The target was a carrier domain-containing protein from Myxococcota. Its binding site lay mostly in loops, where acidic side chains surrounded a tryptophan and several aliphatic residues.

Target sequence: MDATSVNQALKGFITEKLLHGDGADLTDHTPLLEWEIVDSLAMVSLLTFVQKTFGVTIPDAEVSPRNFQSIEALQNLIVNVAQDRPEAADGDTNKGA

The starting antibody Fv: VH: EVQLVESGGGLVQPGGSLRLSCAASGLTFSRSPMRWVRQAPGKGLEWVSLIGPKGRTYYADSVKGRFIISRHNSKNILYLQMNSLRAEDTAVYFCARIGIGPRSIVWGQGTAVTVSA VL: DIQLTQSPSFLSASVGDRVTITCRASQGIYDNLAWYQQKPGRAPKLLIYAASSLASGVPSRFSGSGSGTVFTLTISSLQPEDFATYYCQQAFRKLVTFGQGTKLEIK

Backbone model:
């Protein structure tokens, strides 16, 4: 998972779908939650976009202000979830620990 | 191309009222958070009020209960109704869009308000 | 509220000098800081956004740096037209606040 391509895709989605083209100057640290760029309704659309685009399902426990406050935070979450998922979600599941 | 033009400033007595207007052009007004920022003579910039695109309003403590921000989206006009004016309200009042980046940051040229007995 | 404290409040310098103005935030704001120039009787003009990004049309002698709580604006070679007051503004919270300003006089 290339962090630069994740970054570009997130900025594109947020600009087009959440800001209706009126936010081309987003940065990695733009406060997405504080400025209500990502509100509760937008969160559903954003999570769907992440699944569709990167093949990543964000665990419910990771849907948090810390992870969604900025593009950098969300980018890092997506990259980390993708790196940690190729092995079954719980490595002991098949062995019956 | 993007402009904000304030009007409605003038001389007013303490306790009086004044309504400022800000005409917007060249921007998507209905989706923009809009602000009033003031500057007293020889002083710094002080935020006064914010109205969000969904109509939620915020006020600095110094004006809360006396000033009312509002917007008319179909006319692209931002308003500031100033009541119970005090000498301390004497300032140039700027209309501003202060968004997330340089293409979302626009200032008007300001309108002067003088509150004097 | 996030408080921004600029230093110095007043600065006198000669054409050609390197000038540095500092803005300190009362809490971490990442890179969510803008710098403005304001000339008498005029609206503020954006110079720098996101701590270090130069706004369009701003001369390259202006630069910004910093993150977290401490930020600087630098003018590498002061020009006569740089006489102005400079303000920092945080963009971390939607209720934006400004530094108290730095008045720059050219000798």
């Amino acid at each position: 998972m290339d962090a630069t391509s994740v970054n570009q895709a997130l900025k594109g989605f947020i600009t087009e779908k959440l800001l209706h083209g009126d936010g081309a100057d987003l940065t990695d640290h733009t406060p997405l939650l504080e400025w209500e760029i990502v509100d509760s309704l937008a969160m559903v659309s954003l999570l769907t976009f992440v699944q569709k685009t990167f093949g990543v399902t964000i665990p419910d426990a990771e849907v948090s202000p810390r992870n969604f406050q900025s593009i950098e935070a969300l980018q890092n979450l997506i990259v980390n979830v993708a790196q940690d998922r190729p092995e079954a979600a719980d490595g002991d599941t098949n062995k019956g620990a | 191309e993007v402009q904000l033009v304030e009007s409605g400033g003038g001389l007013v007595q303490p306790g009086g009222s004044l309504r400022l207007s800000c005409a917007a052009s060249g921007l998507t007004f209905s989706r923009s958070p809009m602000r009033w920022v003031r500057q007293a003579p020889g002083k710094g910039l002080e935020w006064v009020s914010l109205i969000g695109p969904k109509g939620r309003t915020y006020y600095a403590d110094s004006v809360k209960g006396r000033f009312i921000i509002s917007r008319h989206n179909s006319k692209n006009i931002l308003y500031l109704q100033m009541n119970s004016l005090r000498a301390e309200d004497t300032a140039v009042y700027f209309c501003a869009r202060i968004g997330i980046g340089p293409r979302s940051i626009v200032w008007g040229q300001g309108t002067a308000v003088t509150v004097s007995a | 509220d996030i408080q921004l404290t600029q230093s110095p409040s007043f600065l006198s310098a000669s054409v050609g000098d390197r000038v540095t103005i500092t803005c300190r935030a009362s809490q971490g704001i990442y890179d969510n800081l803008a710098w403005y120039q304001q000339k008498p009787g005029r609206a503020p003009k954006l110079l720098i956004y996101a701590a270090s990004s130069l706004a369009s049309g701003v001369p390259s002698r202006f630069s910004g740096s910093g993150s977290g709580t401490v930020f600087t604006l630098t003018i590498s070679s002061l020009q006569p037209e740089d006489f102005a007051t400079y303000y920092c503004q945080q963009a971390f919270r939607k209720l934006v606040t400004f530094g108290q300003g730095t008045k720059l006089e050219i000798k």

Residues are numbered sequentially along each chain, not by an antibody scheme. All structures and outcomes were computed, and none was measured experimentally. Each trial was compared with the template, the best design up to that point, and its mutations were kept only where stated.

## Trial 1: light-chain N32E

Light-chain N32, in CDR-L1, hydrogen-bonded to the backbone of target H29 and packed against target P31. Mutation to glutamate greatly diminished predicted binding. No reliable pose emerged. A longer, charged side chain probably fitted poorly where a compact amide had met the backbone.

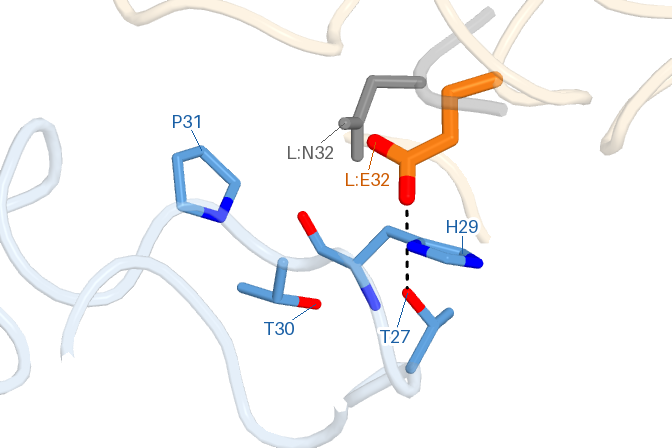
Light-chain N32E near target H29 and P31, with the old side chain gray, the new one orange and target residues blue. Here and below, any dashes link polar atoms that lie close in one sampled model; only those that persist from model to model count as bonds in the text.

## Trial 2: heavy-chain I98E, light-chain F92M and V96F

In the CDR3 loops, heavy-chain I98 grazed target W35, light-chain F92 grazed target P31, E34 and W35, and light-chain V96 packed against that tryptophan. Our calculations indicated that the three mutations strongly disfavored complex formation. The complex could not be placed with confidence. Added charge or bulk beside the tryptophan may have been responsible, but no mutation was tested alone.

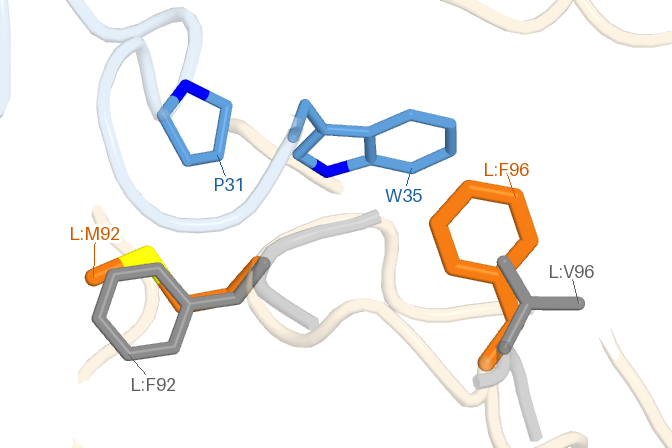
Light-chain F92M and V96F with target P31 and W35.

## Trial 3: light-chain F92Y

This mutation added a hydroxyl to the CDR-L3 ring that brushed target P31, E34 and W35. Given F92Y, the model expected essentially unaltered binding. Tyrosine kept those faint contacts, although heavy-chain I100 lost its packing on target L26. The hydroxyl apparently found nothing useful to do.

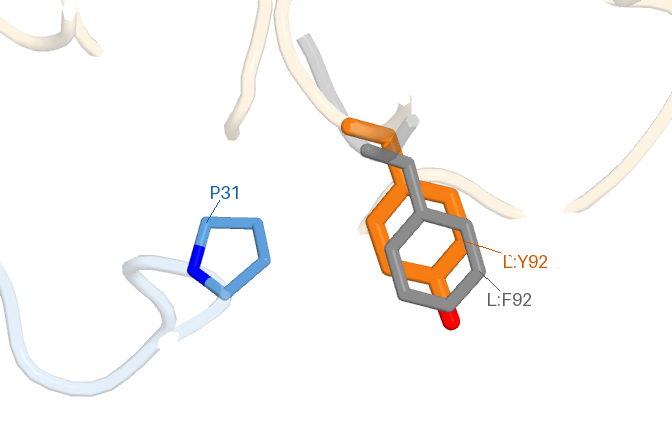
Light-chain F92Y beside target P31.

## Trial 4: light-chain N32H

Histidine replaced the asparagine that engaged target H29 and P31. Relative to the template, predicted binding was worse. H32 kept the backbone hydrogen bond and packed on target H29, but lost P31, while light-chain V96 lost target W35. Together with N32E, this suggested a position with little tolerance for larger side chains.

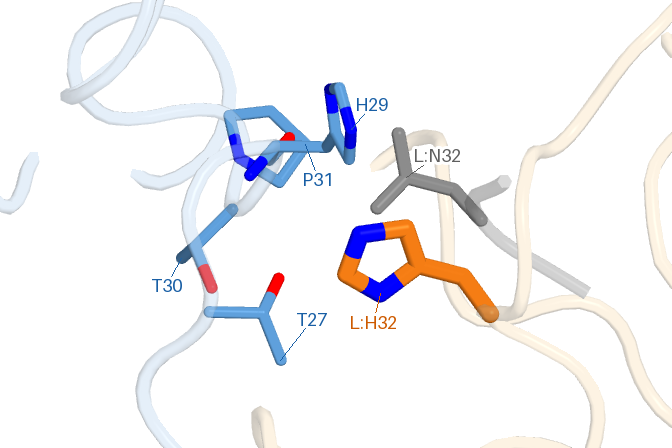
Light-chain N32H near target H29 and P31.

## Trial 5: heavy-chain S104T

Heavy-chain S104, in CDR-H3, made only glancing contact with target D22. The threonine variant was expected to bind about as tightly as the template. The contact stayed marginal, so the extra methyl probably mattered little. Elsewhere, light-chain D31 gained a hydrogen bond to target T27.

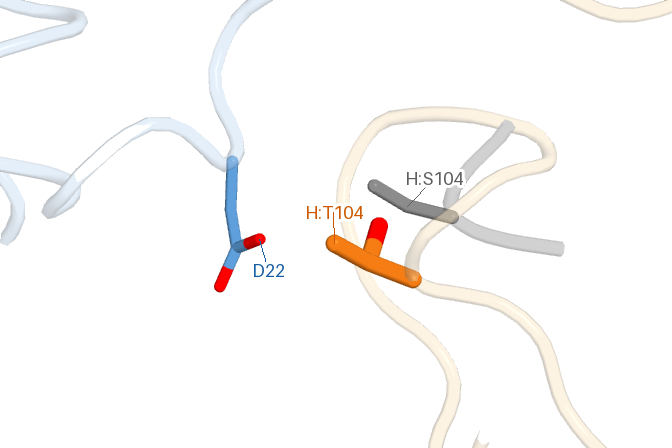
Heavy-chain S104T beside target D22.

## Trial 6: light-chain R93T

Light-chain R93, in CDR-L3, rested against target E34. The prediction for R93T was flat. Threonine preserved the packing, and heavy-chain R31 gained a salt bridge with target D22. Position 93 seemed not to require a positive charge, despite its acidic neighbor.

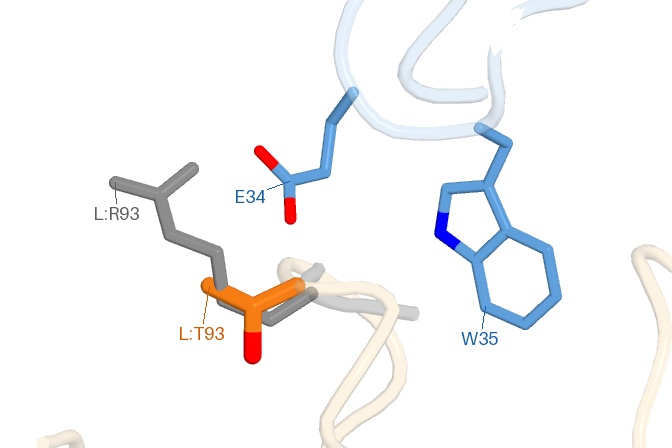
Light-chain R93T near target E34 and W35.

## Trial 7: heavy-chain S104R

Arginine replaced the serine at the fringe of target D22. In this mutant, predicted binding was preserved. R104 packed on D22, formed a salt bridge with it and hydrogen-bonded to its backbone, while heavy-chain I100 lost target L26. That loss, or the cost of desolvating the charges, may have offset the new bonds.

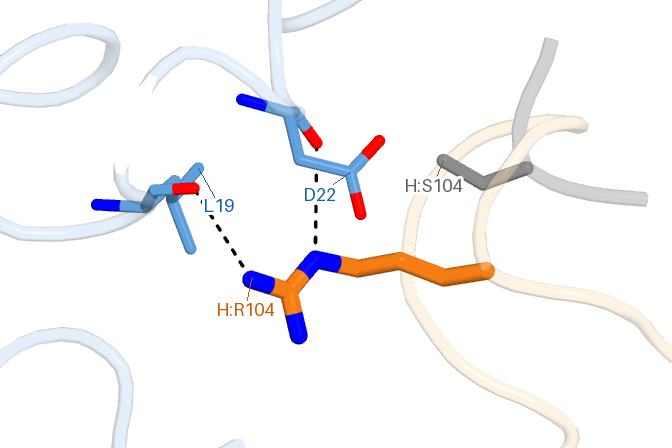
Heavy-chain S104R with target L19 and D22.

## Trial 8: heavy-chain R35G

Heavy-chain R35, in CDR-H1, only skimmed target W35. Our calculations indicated that glycine there strongly disfavored complex formation. No credible pose was found. So faint a contact did not explain the result; the arginine may have supported neighboring loops or complemented the target's negative charge.

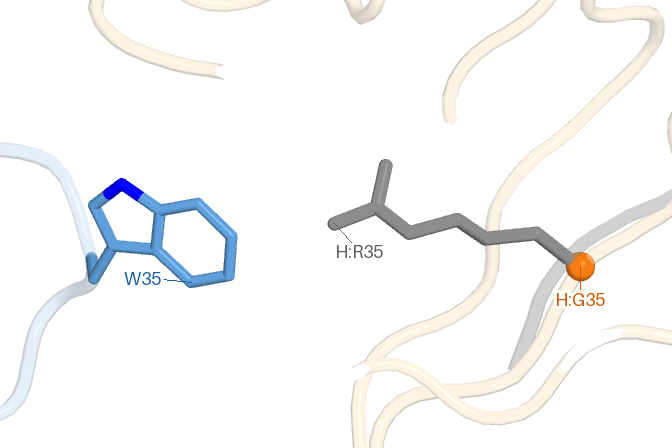
Heavy-chain R35G near target W35, with the variant laid onto the earlier design's pose.

## Trial 9: heavy-chain I100V

Heavy-chain I100, in CDR-H3, lay against target L26, T30, W35 and I37. Given valine, the model expected little change in binding. The shorter side chain lost only L26, and light-chain K94 gained a hydrogen bond to the backbone of target E34. Either branched hydrophobic residue apparently covered this patch adequately.

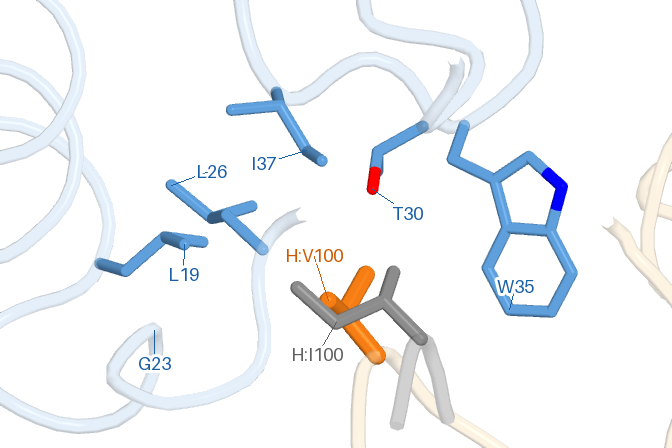
Heavy-chain I100V among target L26, T30, W35 and I37.

## Trial 10: light-chain A50E

Light-chain A50, in CDR-L2, lightly touched target T27. Against the template, A50E was predicted to bind far worse. Glutamate did pack on T27, but it probably brought unwelcome negative charge toward target D25.

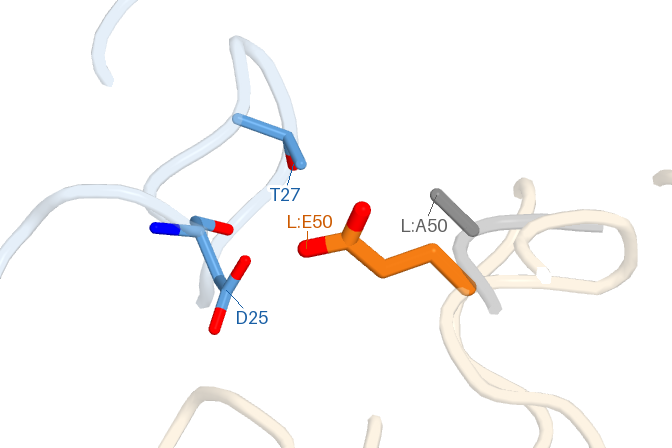
Light-chain A50E near target D25 and T27.

## Trial 11: heavy-chain G52F

Heavy-chain G52, in CDR-H2, had no consistent contact with the target. The phenylalanine variant was expected to bind more tightly, and it became the template. F52 packed against target W35 and E36. Light-chain A91 also gained packing on that tryptophan, and light-chain K94 a salt bridge with target E34. The ring likely filled an empty space beside the indole.

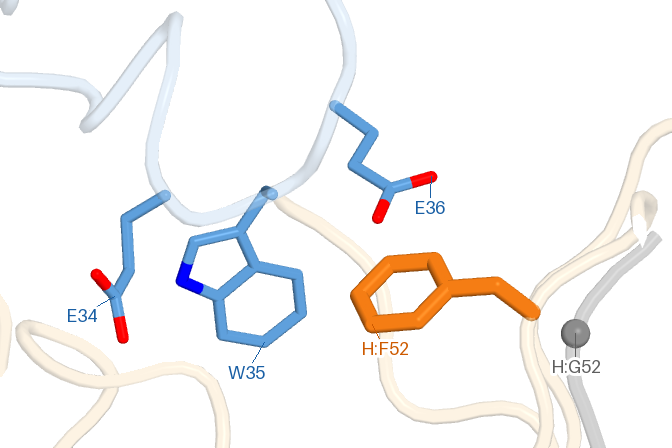
Heavy-chain G52F with target E34, W35 and E36.

## Trial 12: heavy-chain R31K and G99S, light-chain D31G

Heavy-chain R31 packed on target H20, heavy-chain G99 grazed target W35, and light-chain D31 packed on target H29. The call for these mutations was a drop in predicted binding. Lysine and serine kept their predecessors' contacts, whereas glycine made no lasting one. Salt bridges appeared from heavy-chain R97 and R103 and light-chain R93 to target D22, D25 and E34, respectively. Losing the H29 contact may have outweighed them, though the three effects could not be separated.

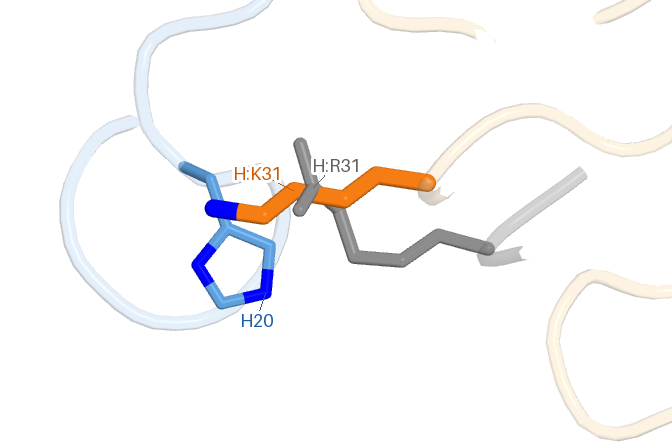
Heavy-chain R31K beside target H20.

## Trial 13: heavy-chain G99F and R103S, light-chain A91M

In CDR-H3, G99 brushed target W35 and R103 packed on target A24. Light-chain A91 packed on target W35 and hydrogen-bonded to it through its own backbone. The triple mutant showed enhanced predicted binding and became the template.

Heavy-chain F99 packed against target L19, W35 and I37, and heavy-chain S103 formed backbone and side-chain hydrogen bonds with target D25. Light-chain M91 kept only the backbone bond. Heavy-chain I100 also reached target L19, and heavy-chain R31 formed a salt bridge with target D22. Fuller hydrophobic coverage and a closer polar fit were plausible causes, but the credit belonged to the set.

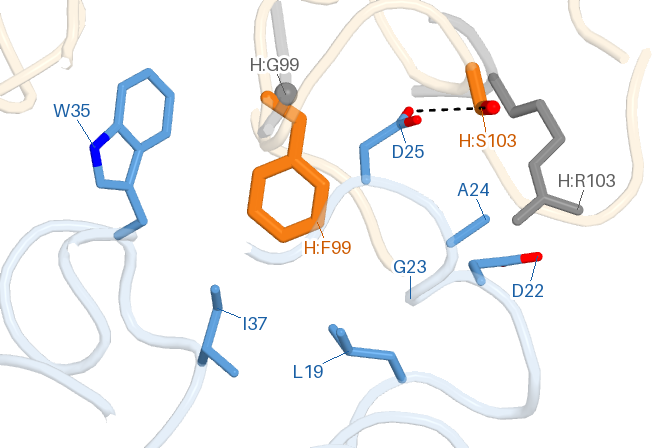
Heavy-chain R103S and G99F with target L19, A24, D25, W35 and I37.

## Trial 14: light-chain K94R

Light-chain K94, in CDR-L3, held target E34 through packing, a salt bridge and a backbone hydrogen bond. Our calculations indicated that K94R was neutral toward complex formation. Arginine kept all of these and added a hydrogen bond to the E34 backbone. Either long cation seemed sufficient.

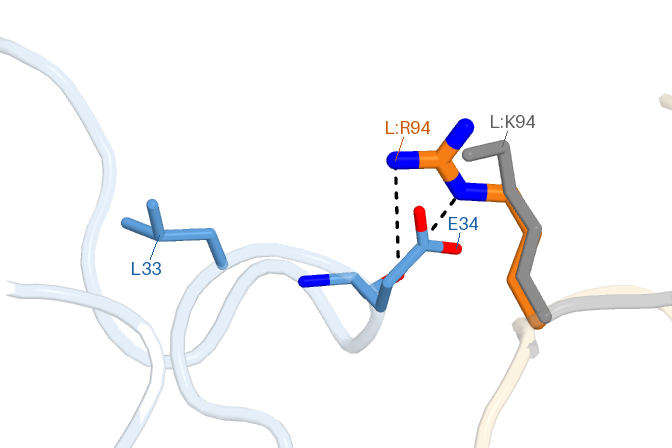
Light-chain K94R near target L33 and E34.

## Trial 15: heavy-chain R35S and G101K, light-chain Y30D

In this template, heavy-chain R35 packed on target W35, heavy-chain G101 skimmed target D25, and light-chain Y30 lay against target H29. Given all three mutations, the model expected greatly diminished binding. It produced no dependable pose. Removing the arginine was a suspect, considering R35G, but crowding at position 101 or exchanging an aromatic ring for an acid could also have contributed.

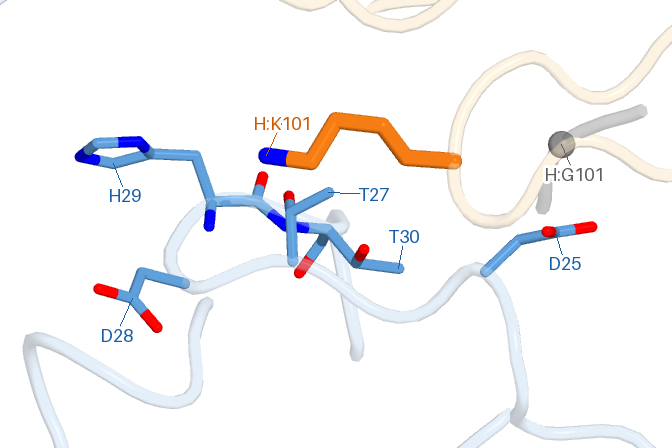
Heavy-chain G101K near target D25, T27 and H29, with the variant laid onto the earlier design's pose.

## Trial 16: heavy-chain R56N

Heavy-chain R56, in CDR-H2, formed a salt bridge with target E36. Compared with the template, R56N gave equivalent predicted binding. Asparagine hydrogen-bonded to the same glutamate, suggesting that a neutral polar partner was enough.

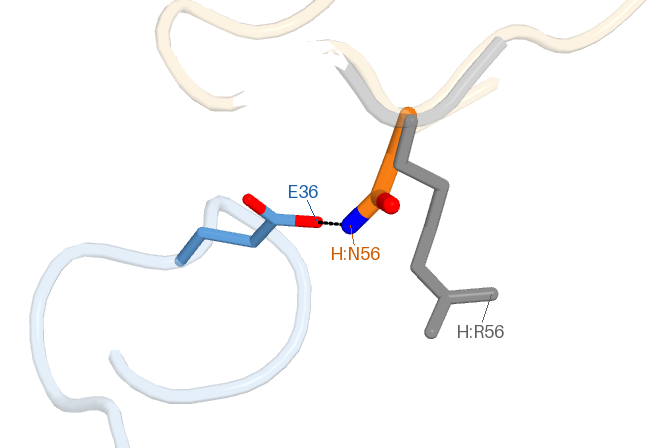
Heavy-chain R56N beside target E36.

## Trial 17: heavy-chain G101S

Heavy-chain G101 sat in CDR-H3, just within reach of target D25. The serine variant was expected to bind more weakly. S101 packed on D25 and hydrogen-bonded to the backbone of target D22. However, heavy-chain I100 lost target L19 and D25, and heavy-chain S103 lost its backbone bond to D25. Glycine probably permitted a loop shape that served its neighbors.

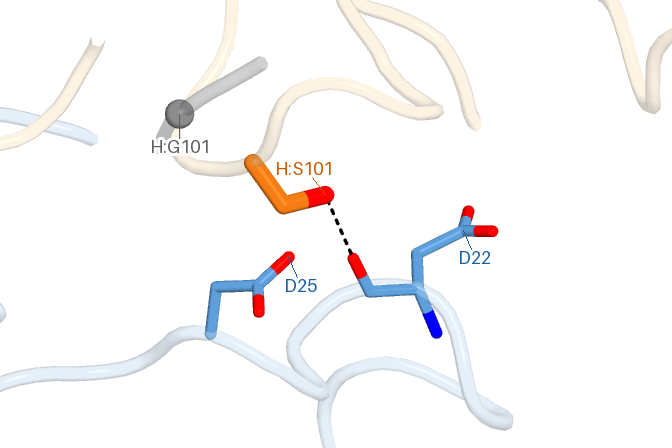
Heavy-chain G101S near target D22 and D25.

## Trial 18: heavy-chain R31G, R56K and G101S

Heavy-chain R31 engaged target H20 and D22, R56 paired with target E36, and G101 grazed target D25. Here the prediction was that binding went down. K56 kept the salt bridge, but G31 made no stable contact. S101 packed on D25, while heavy-chain I100 and S103 lost their packing and hydrogen bonds to it. This resembled G101S alone, although removing R31 may also have hurt.

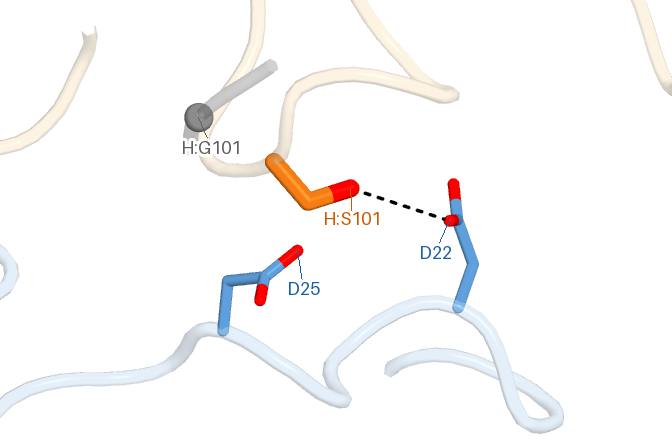
Heavy-chain G101S, from the triple mutant, near target D22 and D25.

## What the predictions favored

The best design came from trial 13 and carried heavy-chain G52F, G99F and R103S with light-chain A91M. Its predicted binding was far better than the starting design's, though its modelled interface was only moderately confident.

Its sequence: VH: EVQLVESGGGLVQPGGSLRLSCAASGLTFSRSPMRWVRQAPGKGLEWVSLIFPKGRTYYADSVKGRFIISRHNSKNILYLQMNSLRAEDTAVYFCARIFIGPSSIVWGQGTAVTVSA VL: DIQLTQSPSFLSASVGDRVTITCRASQGIYDNLAWYQQKPGRAPKLLIYAASSLASGVPSRFSGSGSGTVFTLTISSLQPEDFATYYCQQMFRKLVTFGQGTKLEIK

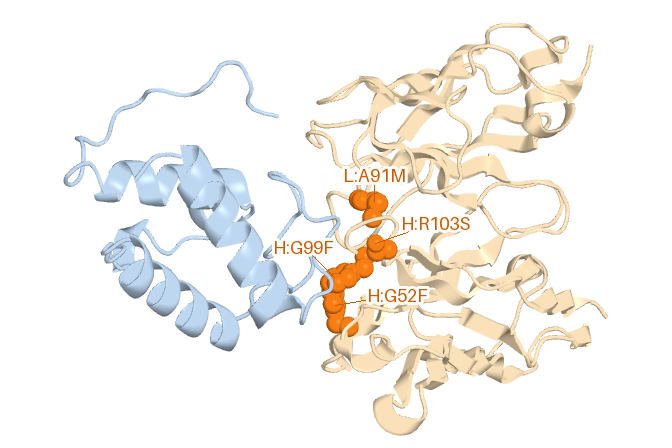
The final complex, with the target pale blue, the binder pale orange and side chains differing from the start as orange spheres.

The predictions favored enclosing target W35 and covering nearby L19, L26 and I37. Aromatic rings at heavy-chain 52 and 99, a branched hydrophobe at heavy-chain 100 and valine at light-chain 96 did this, although only F52 was isolated as a gain. They also favored retaining heavy-chain R35, heavy-chain G101 and light-chain N32, the last beside light-chain Y30 at target H29.

Around this core, the target's acids were met by cations or hydrogen-bond donors: heavy-chain R31 at D22, S103 at D25, K54 at D39 and arginine or asparagine 56 at E36, with light-chain lysine or arginine 94 at E34. An extra salt bridge did not by itself improve predicted binding. The calculations argued against glutamate at light-chain 32 or 50, a larger residue at light-chain 32, stripping the side chain from heavy-chain 35, and adding one at heavy-chain 101.